# Side-chain swaps in a minibinder for a Nudix hydrolase domain-containing protein

Target, a Nudix hydrolase domain-containing protein: MDYISYIRSKVGHDKVILTFAGGILADKDGRVLLQLRGDKKTWAIPGGAMELGESTLDTAKREFFEETGIKVEAVCFLNVYSHFEEVYPNGDEVQTIVMIYEFKALNDFDISDFHNEETLRLRFFSEEEIAKLESVSDKHRLMLAEYFDDSFALGH

Starting minibinder: RERYDRLLAESPDARRIFAEYLAALAENEEVSDPEAFMREFLGARGVSDDDLQVFRDYFADLSARKL

In silico complex, binder last:
């Protein structure tokens, strides 16, 4: 049983605080890797929920590999975003704490045919290309904007 | 998740149809409502309402677990 299933078995739909982690991998031209989500069909930074026994870096690396097939190592920590809130259609309420790392790939990789039920497609995007995308959530736009501006606010 | 894994293991047709759905979703640039698209796509190919609900529950779980 994963941690979210466990905590929901105890508290039902009540609002809980959950920790998420993900990371930004850039290519040699400064484009960043995004995934096209199978669930929402939005472009997103790869990442997911922390499990018991993990550090946030463990979470970010595991989720990045699951969603992209790329093994990565952290270059640095970028920021924490601790005030996002969501209400899911089933009534579940959450406040999320999101940790974002900058990654480098450990090995050569080919993303051209990667897909699974979580990731419909992978693509590197420039900042200008992301601005033209229609389907990127506000929280991902904030995190990407801070990365591209190299300017990280305190107190998110 | 257990129902999702069981459905895919026990029904080669459901597995194939769901894989076709994912490919169609990836190819269709203008899908604005993935749930409606899934319901139409799977229903047209004979997926029962009970099995459709298994796939919907799977994606709801996925949404709750991904950044």
């Amino acid at each position: 049983m994963d941690y979210i299933s466990y905590i929901r078995s105890k508290v039902g739909h009540d609002k809980v605080i959950l920790t998420f982690a993900g990371g930004i991998l850039a290519d040699k031209d400064g484009r960043v890797l995004l995934q096209l989500r199978g669930d929402k069909k939005t472009w997103a930074i790869p990442g997911g929920a922390m499990e018991l026994g993990e550090s946030t870096l463990d979470t970010a690396k595991r989720e990045f590999f699951e969603e992209t097939g790329i093994k990565v190592e952290a270059v640095c920590f970028l920021n924490v975003y601790s005030h996002f809130e969501e209400v899911y259609p089933n009534g579940d309420e959450v406040q999320t704490i999101v940790m974002i790392y900058e990654f480098k790939a450990l090995n050569d990789f080919d993303i051209s045919d990667f897909h699974n039920e979580e990731t419909l497609r992978l693509r590197f995007f420039s900042e200008e290309e992301i601005a033209k995308l229609e389907s990127v959530s506000d929280k991902h736009r904030l995190m990407l904007a801070e990365y591209f501006d190299d300017s990280f606010a305190l107190g998110h | 998740r257990e129902r999702y894994d069981r459905l895919l293991a026990e029904s080669p047709d459901a597995r194939r149809i769901f894989a076709e759905y994912l490919a169609a979703l990836a190819e269709n640039e203008e899908v604005s409502d993935p749930e409606a698209f899934m319901r139409e796509f799977l229903g047209a190919r004979g997926v029962s309402d009970d099995d459709l609900q298994v796939f919907r529950d799977y994606f709801a779980d996925l949404s709750a677990r991904k950044l």

All structures and binding effects here were predicted, not measured, and may be mistaken.

## Round 1: L25E, Y58K, L62N, S63E

Together, these swaps were predicted to diminish binding. Binder E25 and E63 gained salt bridges to target K41 and K40, respectively, but E63 put a negative charge beside target D39, where serine had made a hydrogen bond. Y58K gave up a hydrogen bond to target E117, and L62N lost packing against target D39 and E118. The losses apparently outweighed the new ion pairs.

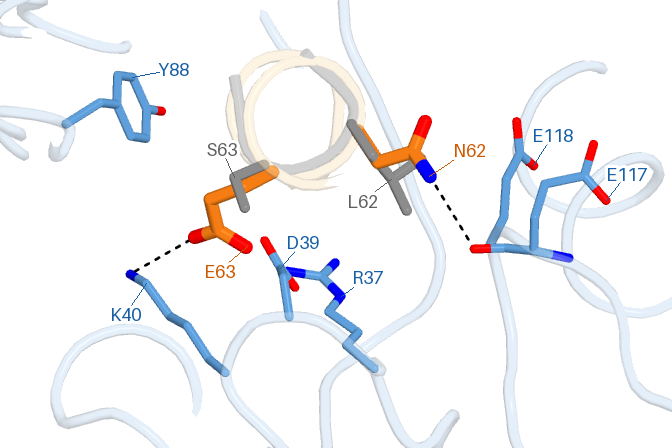
S63E and L62N near target D39, K40 and E117, with old side chains gray, new ones orange and target residues blue. The close-ups each come from a single predicted structure, whose polar contacts are dashed; the description keeps to bonds found in a majority of the models.

## Round 2: L25M, N28G, E29K, L62R

This variant scored far below the starting design, still the incumbent. Binder M25 and G28 kept their backbone hydrogen bonds to target K41, and E29K added another. L62R traded packing against target D39 and E118 for a salt bridge to the latter, possibly a poor exchange.

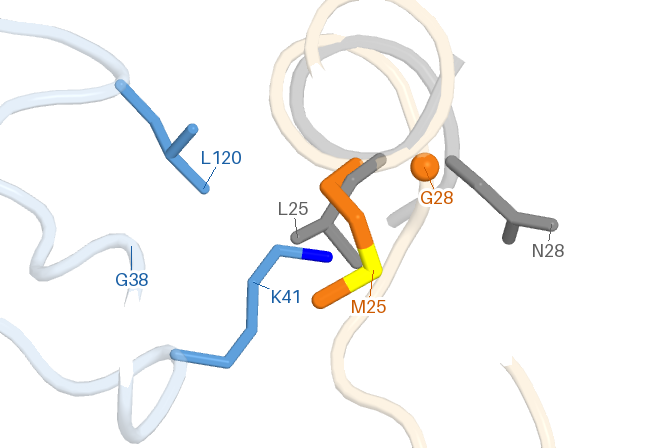
L25M and N28G beside target G38, K41 and L120.

## Round 3: Y4K, L62V

The pair was predicted to boost binding and was carried forward. In the binder's first helix, tyrosine had only grazed target E117, whereas lysine formed a salt bridge with it. Valine preserved leucine's contacts with target D39 and E118, and binder F18 settled against target E117. The gain may have come from adding a complementary charge without sacrificing packing.

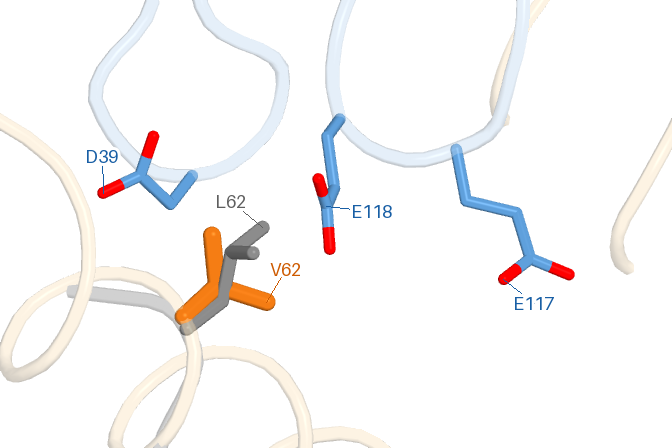
L62V with target D39, E117 and E118.

## Round 4: I17T, E27D, S32T, P34A

This design scored above the incumbent and replaced it. Binder D27 formed a salt bridge with target R121, which the longer glutamate had hardly engaged, suggesting that the shorter side chain placed its charge better. Binder A34 lay against target K40 as proline had, T32 brushed the same lysine, and T17 made no lasting contact.

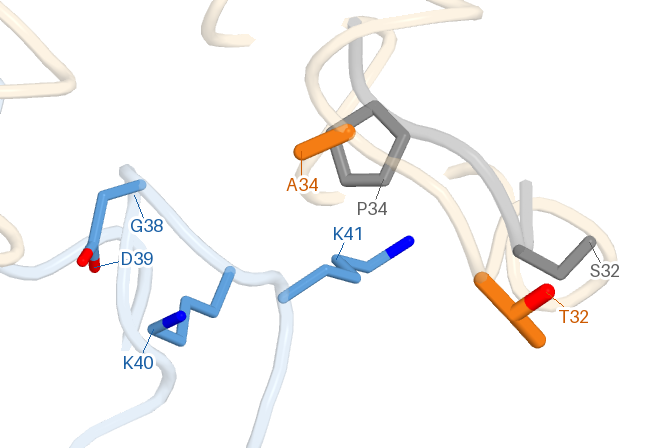
P34A and S32T near the target stretch from G38 to K41.

## Round 5: A34T, V54I

The result was expected to be a weaker binder than the incumbent. Threonine, in the binder's third helix, leaned on target K41 instead of K40, while binder I54 stayed off the interface. Binder E29 gained salt bridges to target R121 and R123, so the contacts did not readily explain the decline.

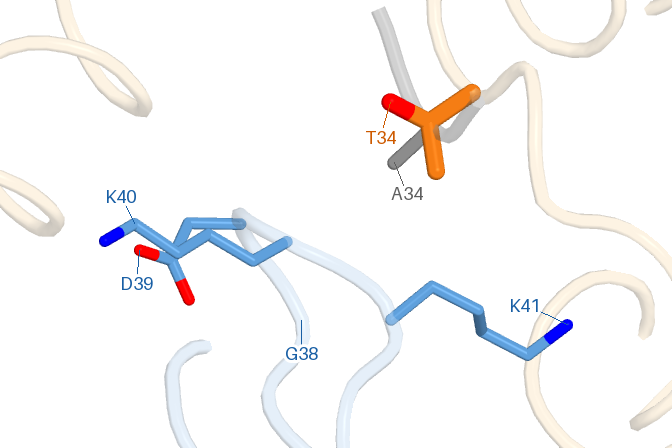
A34T beside target K40 and K41.

## Round 6: K4N, S63K

These swaps were predicted to be severely damaging. K4N removed the salt bridge to target E117. S63K replaced the hydrogen bond to target D39 with packing against D39 and Y88, forming no salt bridge despite its suitable charge. The binder's tail also lost bonds to target E66 and K139, hinting that the longer side chain disturbed its neighbors.

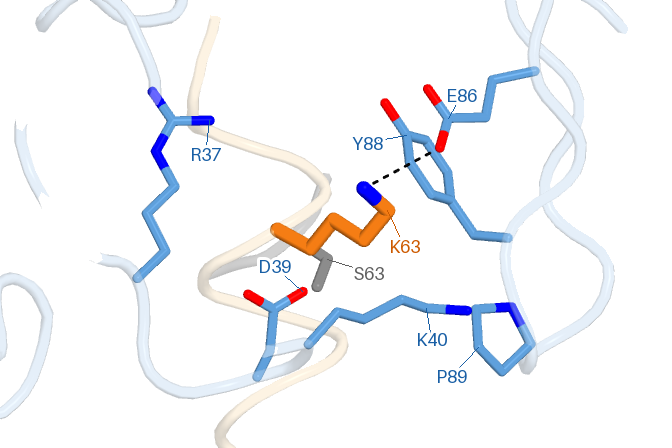
S63K among target D39, E86 and Y88.

## Round 7: F59W, V62A

The variant scored well below the incumbent. Tryptophan covered target G38 and D39 as phenylalanine had, finding no new partner. Alanine scarcely reached target D39 and lost E118, and binder K66 parted from target E66. A methyl group may have been too small here, although the larger ring could also have contributed.

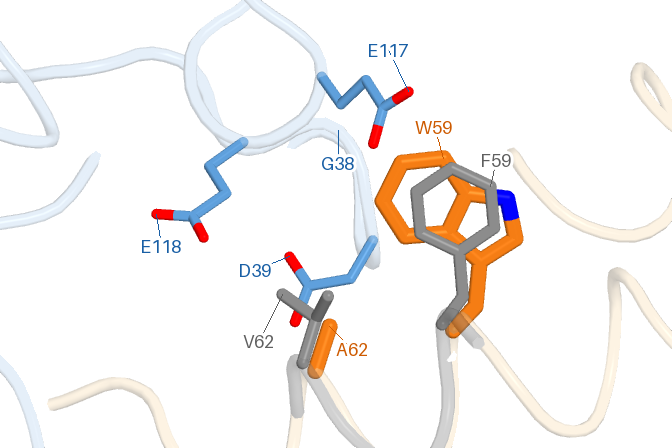
F59W and V62A with target G38, D39 and E118.

## Round 8: R1N, K4R, A60T, R65K

This set was predicted to be tolerated, with essentially no change, and the incumbent stayed. Binder R4 and K65 maintained the salt bridges to target E117 and D2, respectively, suggesting that either basic residue could serve. R1N lost a salt bridge to target E118 and R65K a hydrogen bond to target S5, while A60T added packing against target N90.

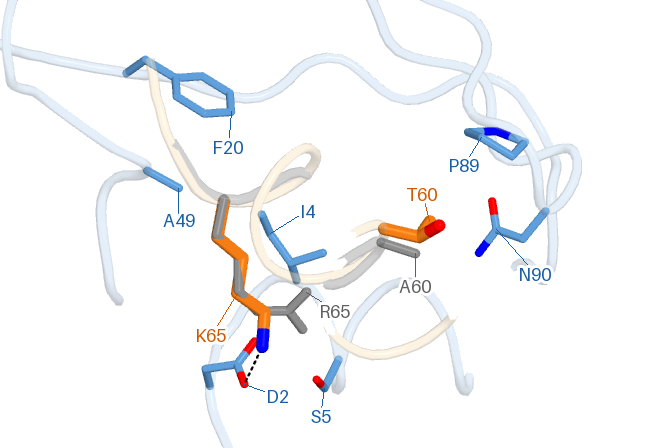
R65K and A60T near target D2, I4, S5 and N90.

## Round 9: L25Y, A26E

The pair was predicted to diminish binding sharply. In the binder's second helix, tyrosine retained leucine's contacts with target K41 but lost target L120, which binder E26 touched instead. Binder D27 lost its salt bridge to target R121, and binder V31 its backbone bond to target K41. The bulkier residues probably unsettled this whole patch.

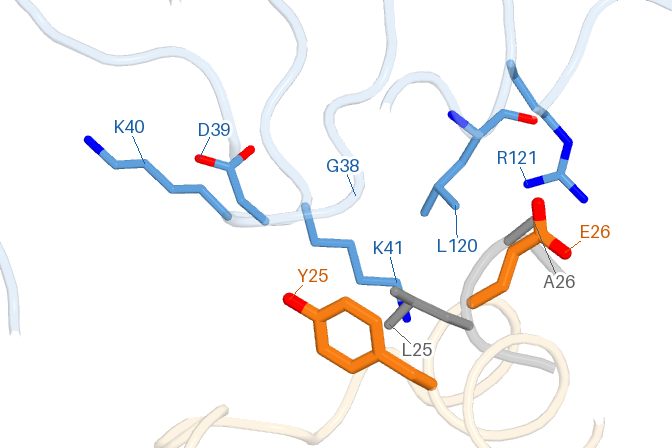
L25Y and A26E beside target K41, L120 and R121.

## Round 10: S11N, D13E

This variant scored about level with the incumbent and was not adopted. Neither binder position had a persistent target contact before or after. Both swaps preserved polarity and charge, which plausibly explained their neutrality.

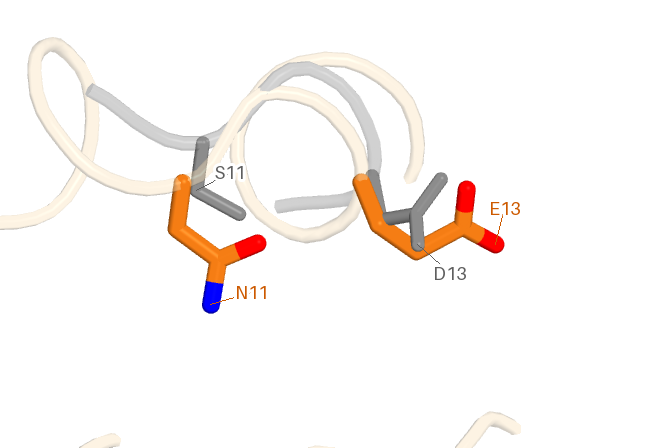
S11N and D13E, with no target residue near enough to draw.

## Round 11: A36E, M38F

A much weaker binder was expected from these swaps. Both lay in the binder's third helix without steady target contacts, so the interface offered no explanation. A rigid aromatic ring or an added charge might have disturbed the binder's own fold.

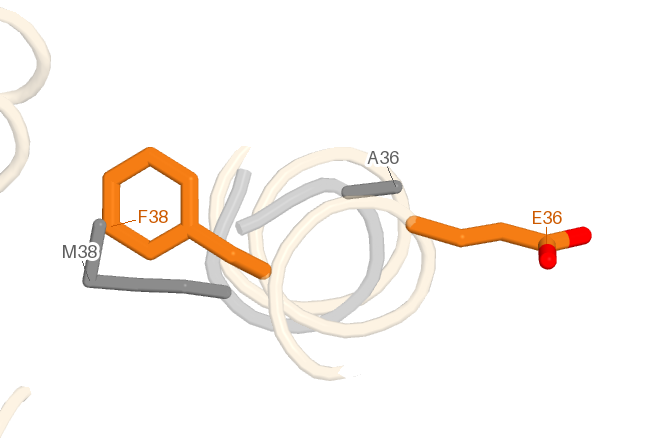
A36E and M38F, with no target residue in drawing range.

## Round 12: V31Q, V62R, A64M, L67N

The combination was predicted to be highly damaging. The binder's terminal leucine had nestled among target I45, G47, V98 and H140, its backbone hydrogen-bonded to G47, K139 and H140. Asparagine left that site, touching target F20 and bonding only to K139. V62R exchanged packing for a salt bridge to target E118, A64M added contact with target D92, and V31Q kept its backbone bond. Emptying the largely nonpolar pocket was a likely cost.

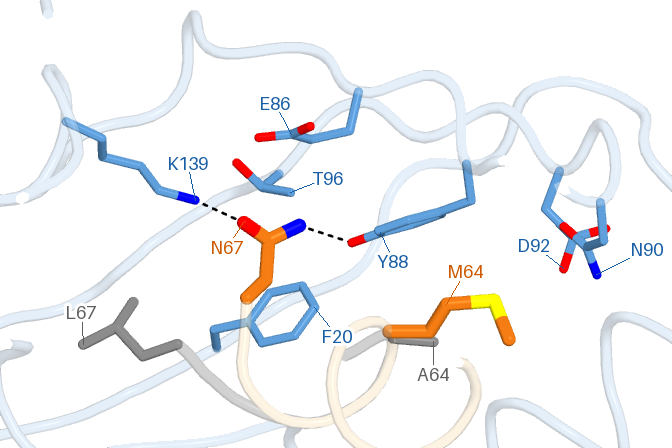
L67N and A64M near target F20, Y88, D92 and K139.

## Round 13: A34L, L67K

This design scored far below the incumbent. Binder K67 found a salt bridge to target E86 and a hydrogen bond to target Y88, but abandoned the leucine's pocket and its backbone pairing with target G47. Binder L34 spread across target K40 and K41, while binder V31 lost its bond to the latter. New polar contacts seemed a poor substitute for a buried leucine.

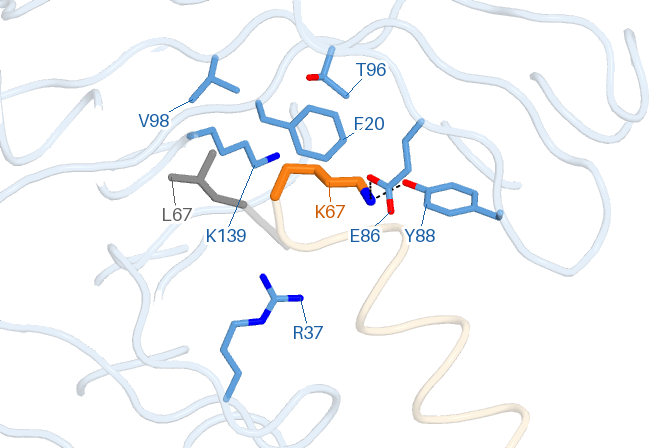
L67K among target F20, E86, Y88 and V98.

## Round 14: L25Q, F59H, K66Q, L67D

These swaps were predicted to diminish binding greatly. No reliable pose emerged, so new contacts could not be assigned. Binder K66 had formed salt bridges with target E63, E66, E67 and E118. Neutralizing it and placing an acid next door probably spoiled that match, while the hydrophobic side chains at binder positions 25, 59 and 67 were also gone.

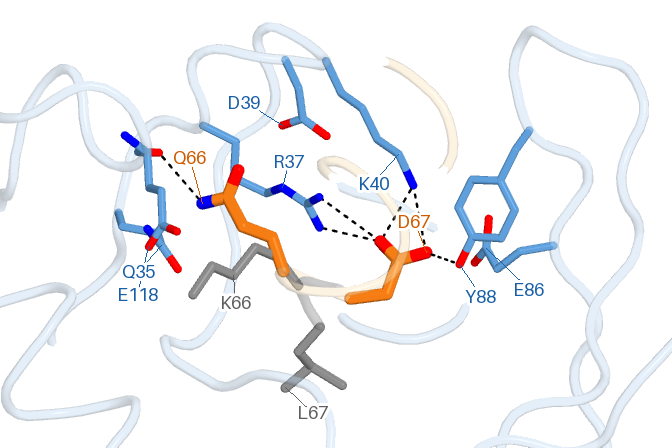
L67D and K66Q with target R37, D39, E86 and E118.

## Round 15: R1L, S63D, R65L, L67A

The variant was expected to be a far weaker binder, and its placement was uncertain. It lacked the arginines that had paired with target E118 and D2, as well as most of the pocket-filling side chain. Aspartate at binder position 63 might also have repelled target D39.

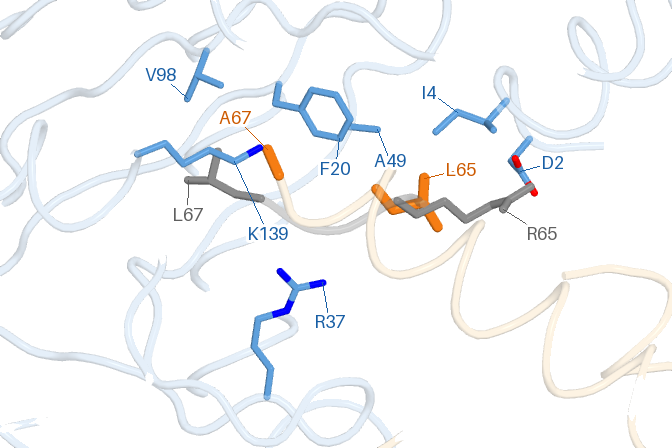
L67A and R65L with target D2, I4, V98 and K139.

## Round 16: N28Q, T32W, V62Y, R65A

This set scored far below the incumbent. Binder A65 kept the backbone bond to target A49 but lost arginine's contacts with target D2, I4 and S5. Binder Y62 retained only target D39, while N28Q kept its backbone bond and T32W merely skimmed target S135. The binder shifted, and its R1 and K4 salt bridges broke, perhaps because bulk was added just as an anchor was removed.

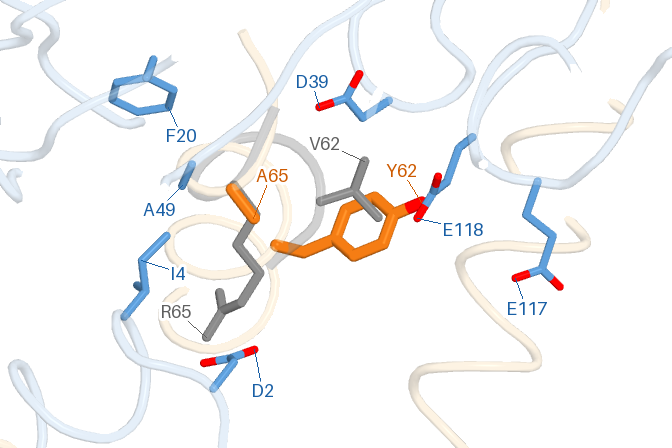
R65A and V62Y near target D2, I4, D39 and A49.

## Round 17: V31W, Y58R, S63V, R65Y

The swaps were predicted to be very damaging, and the complex could not be modelled with confidence. They removed side chains that had hydrogen-bonded to target E117, D39 and S5, along with the charge facing target D2. Those losses offered a plausible but tentative explanation.

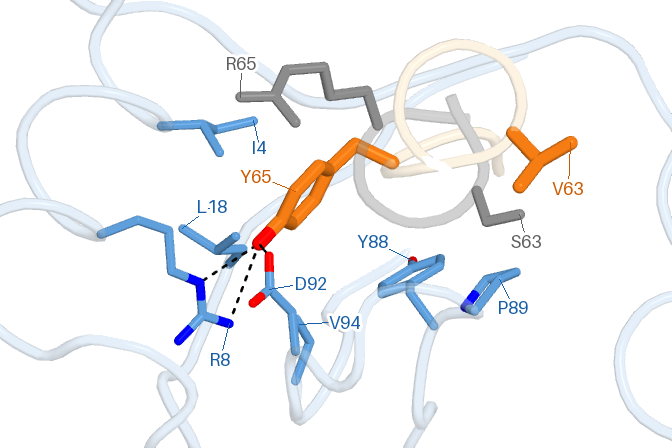
R65Y and S63V with target I4, R8, Y88 and D92.

## Round 18: F18W, Y58L, F59A, V62R

This design was expected to be a much weaker binder. Binder W18 and L58 lost their predecessors' hold on target E117, and binder A59 touched target P89 instead of G38 and D39. Binder R62 hydrogen-bonded to the backbone of target G38 and E117, but apparently could not make up for the lost aromatic packing.

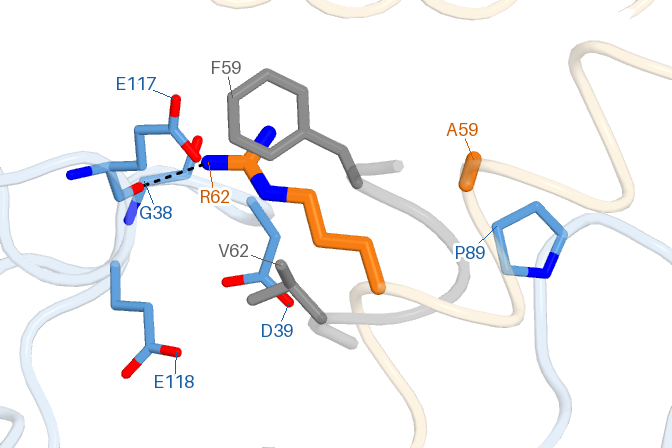
V62R and F59A beside target G38, D39, P89 and E117.

## Round 19: A19H, F37Y, M38L, R39V

These swaps were predicted to be advantageous, and the variant became the incumbent. None of the positions steadily touched the target before or after, and the only added contact was binder K66 packing against target E118. The interface thus explained little. Leucine at binder position 38 may have suited the fold better than the phenylalanine of round 11, but neither was tried alone.

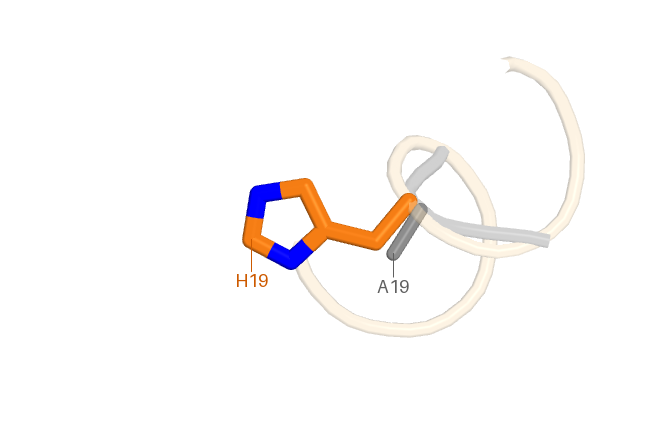
A19H, with no target residue close enough to show.

## The final design

The best design came from round 19 and scored far above the start, with a confidently predicted interface. It carried Y4K, I17T, A19H, E27D, S32T, P34A, F37Y, M38L, R39V and L62V.

Final sequence: RERKDRLLAESPDARRTFHEYLAALADNEEVTDAEAYLVEFLGARGVSDDDLQVFRDYFADVSARKL

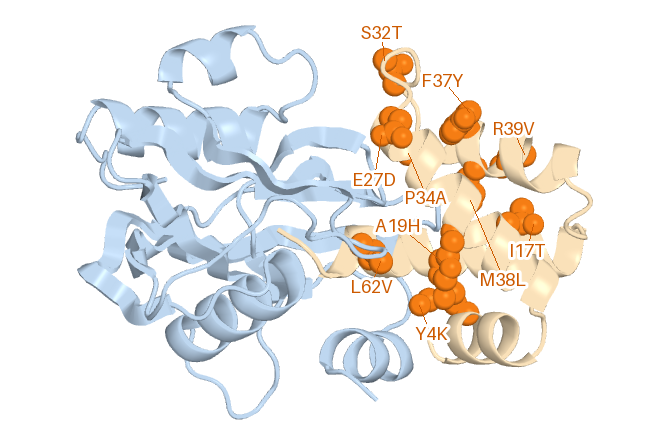
The whole final complex, with the target pale blue, the binder pale orange and side chains that differ from the start as orange spheres.

## What this target wants from a binder

Because swaps always came in groups, preferences at single positions remained inferences. The predictions favored keeping the binder's tail: arginine or lysine at 65 facing target D2, lysine at 66 in the target's glutamate cluster, and leucine at 67 in the pocket lined by target I45, G47, V98 and H140. Just before it, they favored the binder's aromatic Y58 and F59, a medium-sized aliphatic residue such as valine at 62, and a small hydrogen-bonding serine at 63.

Elsewhere on the binder, they favored a positive charge at 4 for target E117, leucine at 25 against target K41 and L120, and aspartate at 27 for target R121. They disfavored designs with a polar or shortened residue at 67, an uncharged one at 65, a charged one at 63, or arginine at 62. New salt bridges were favored when the existing packing largely survived, and swaps away from the interface could not be assumed neutral.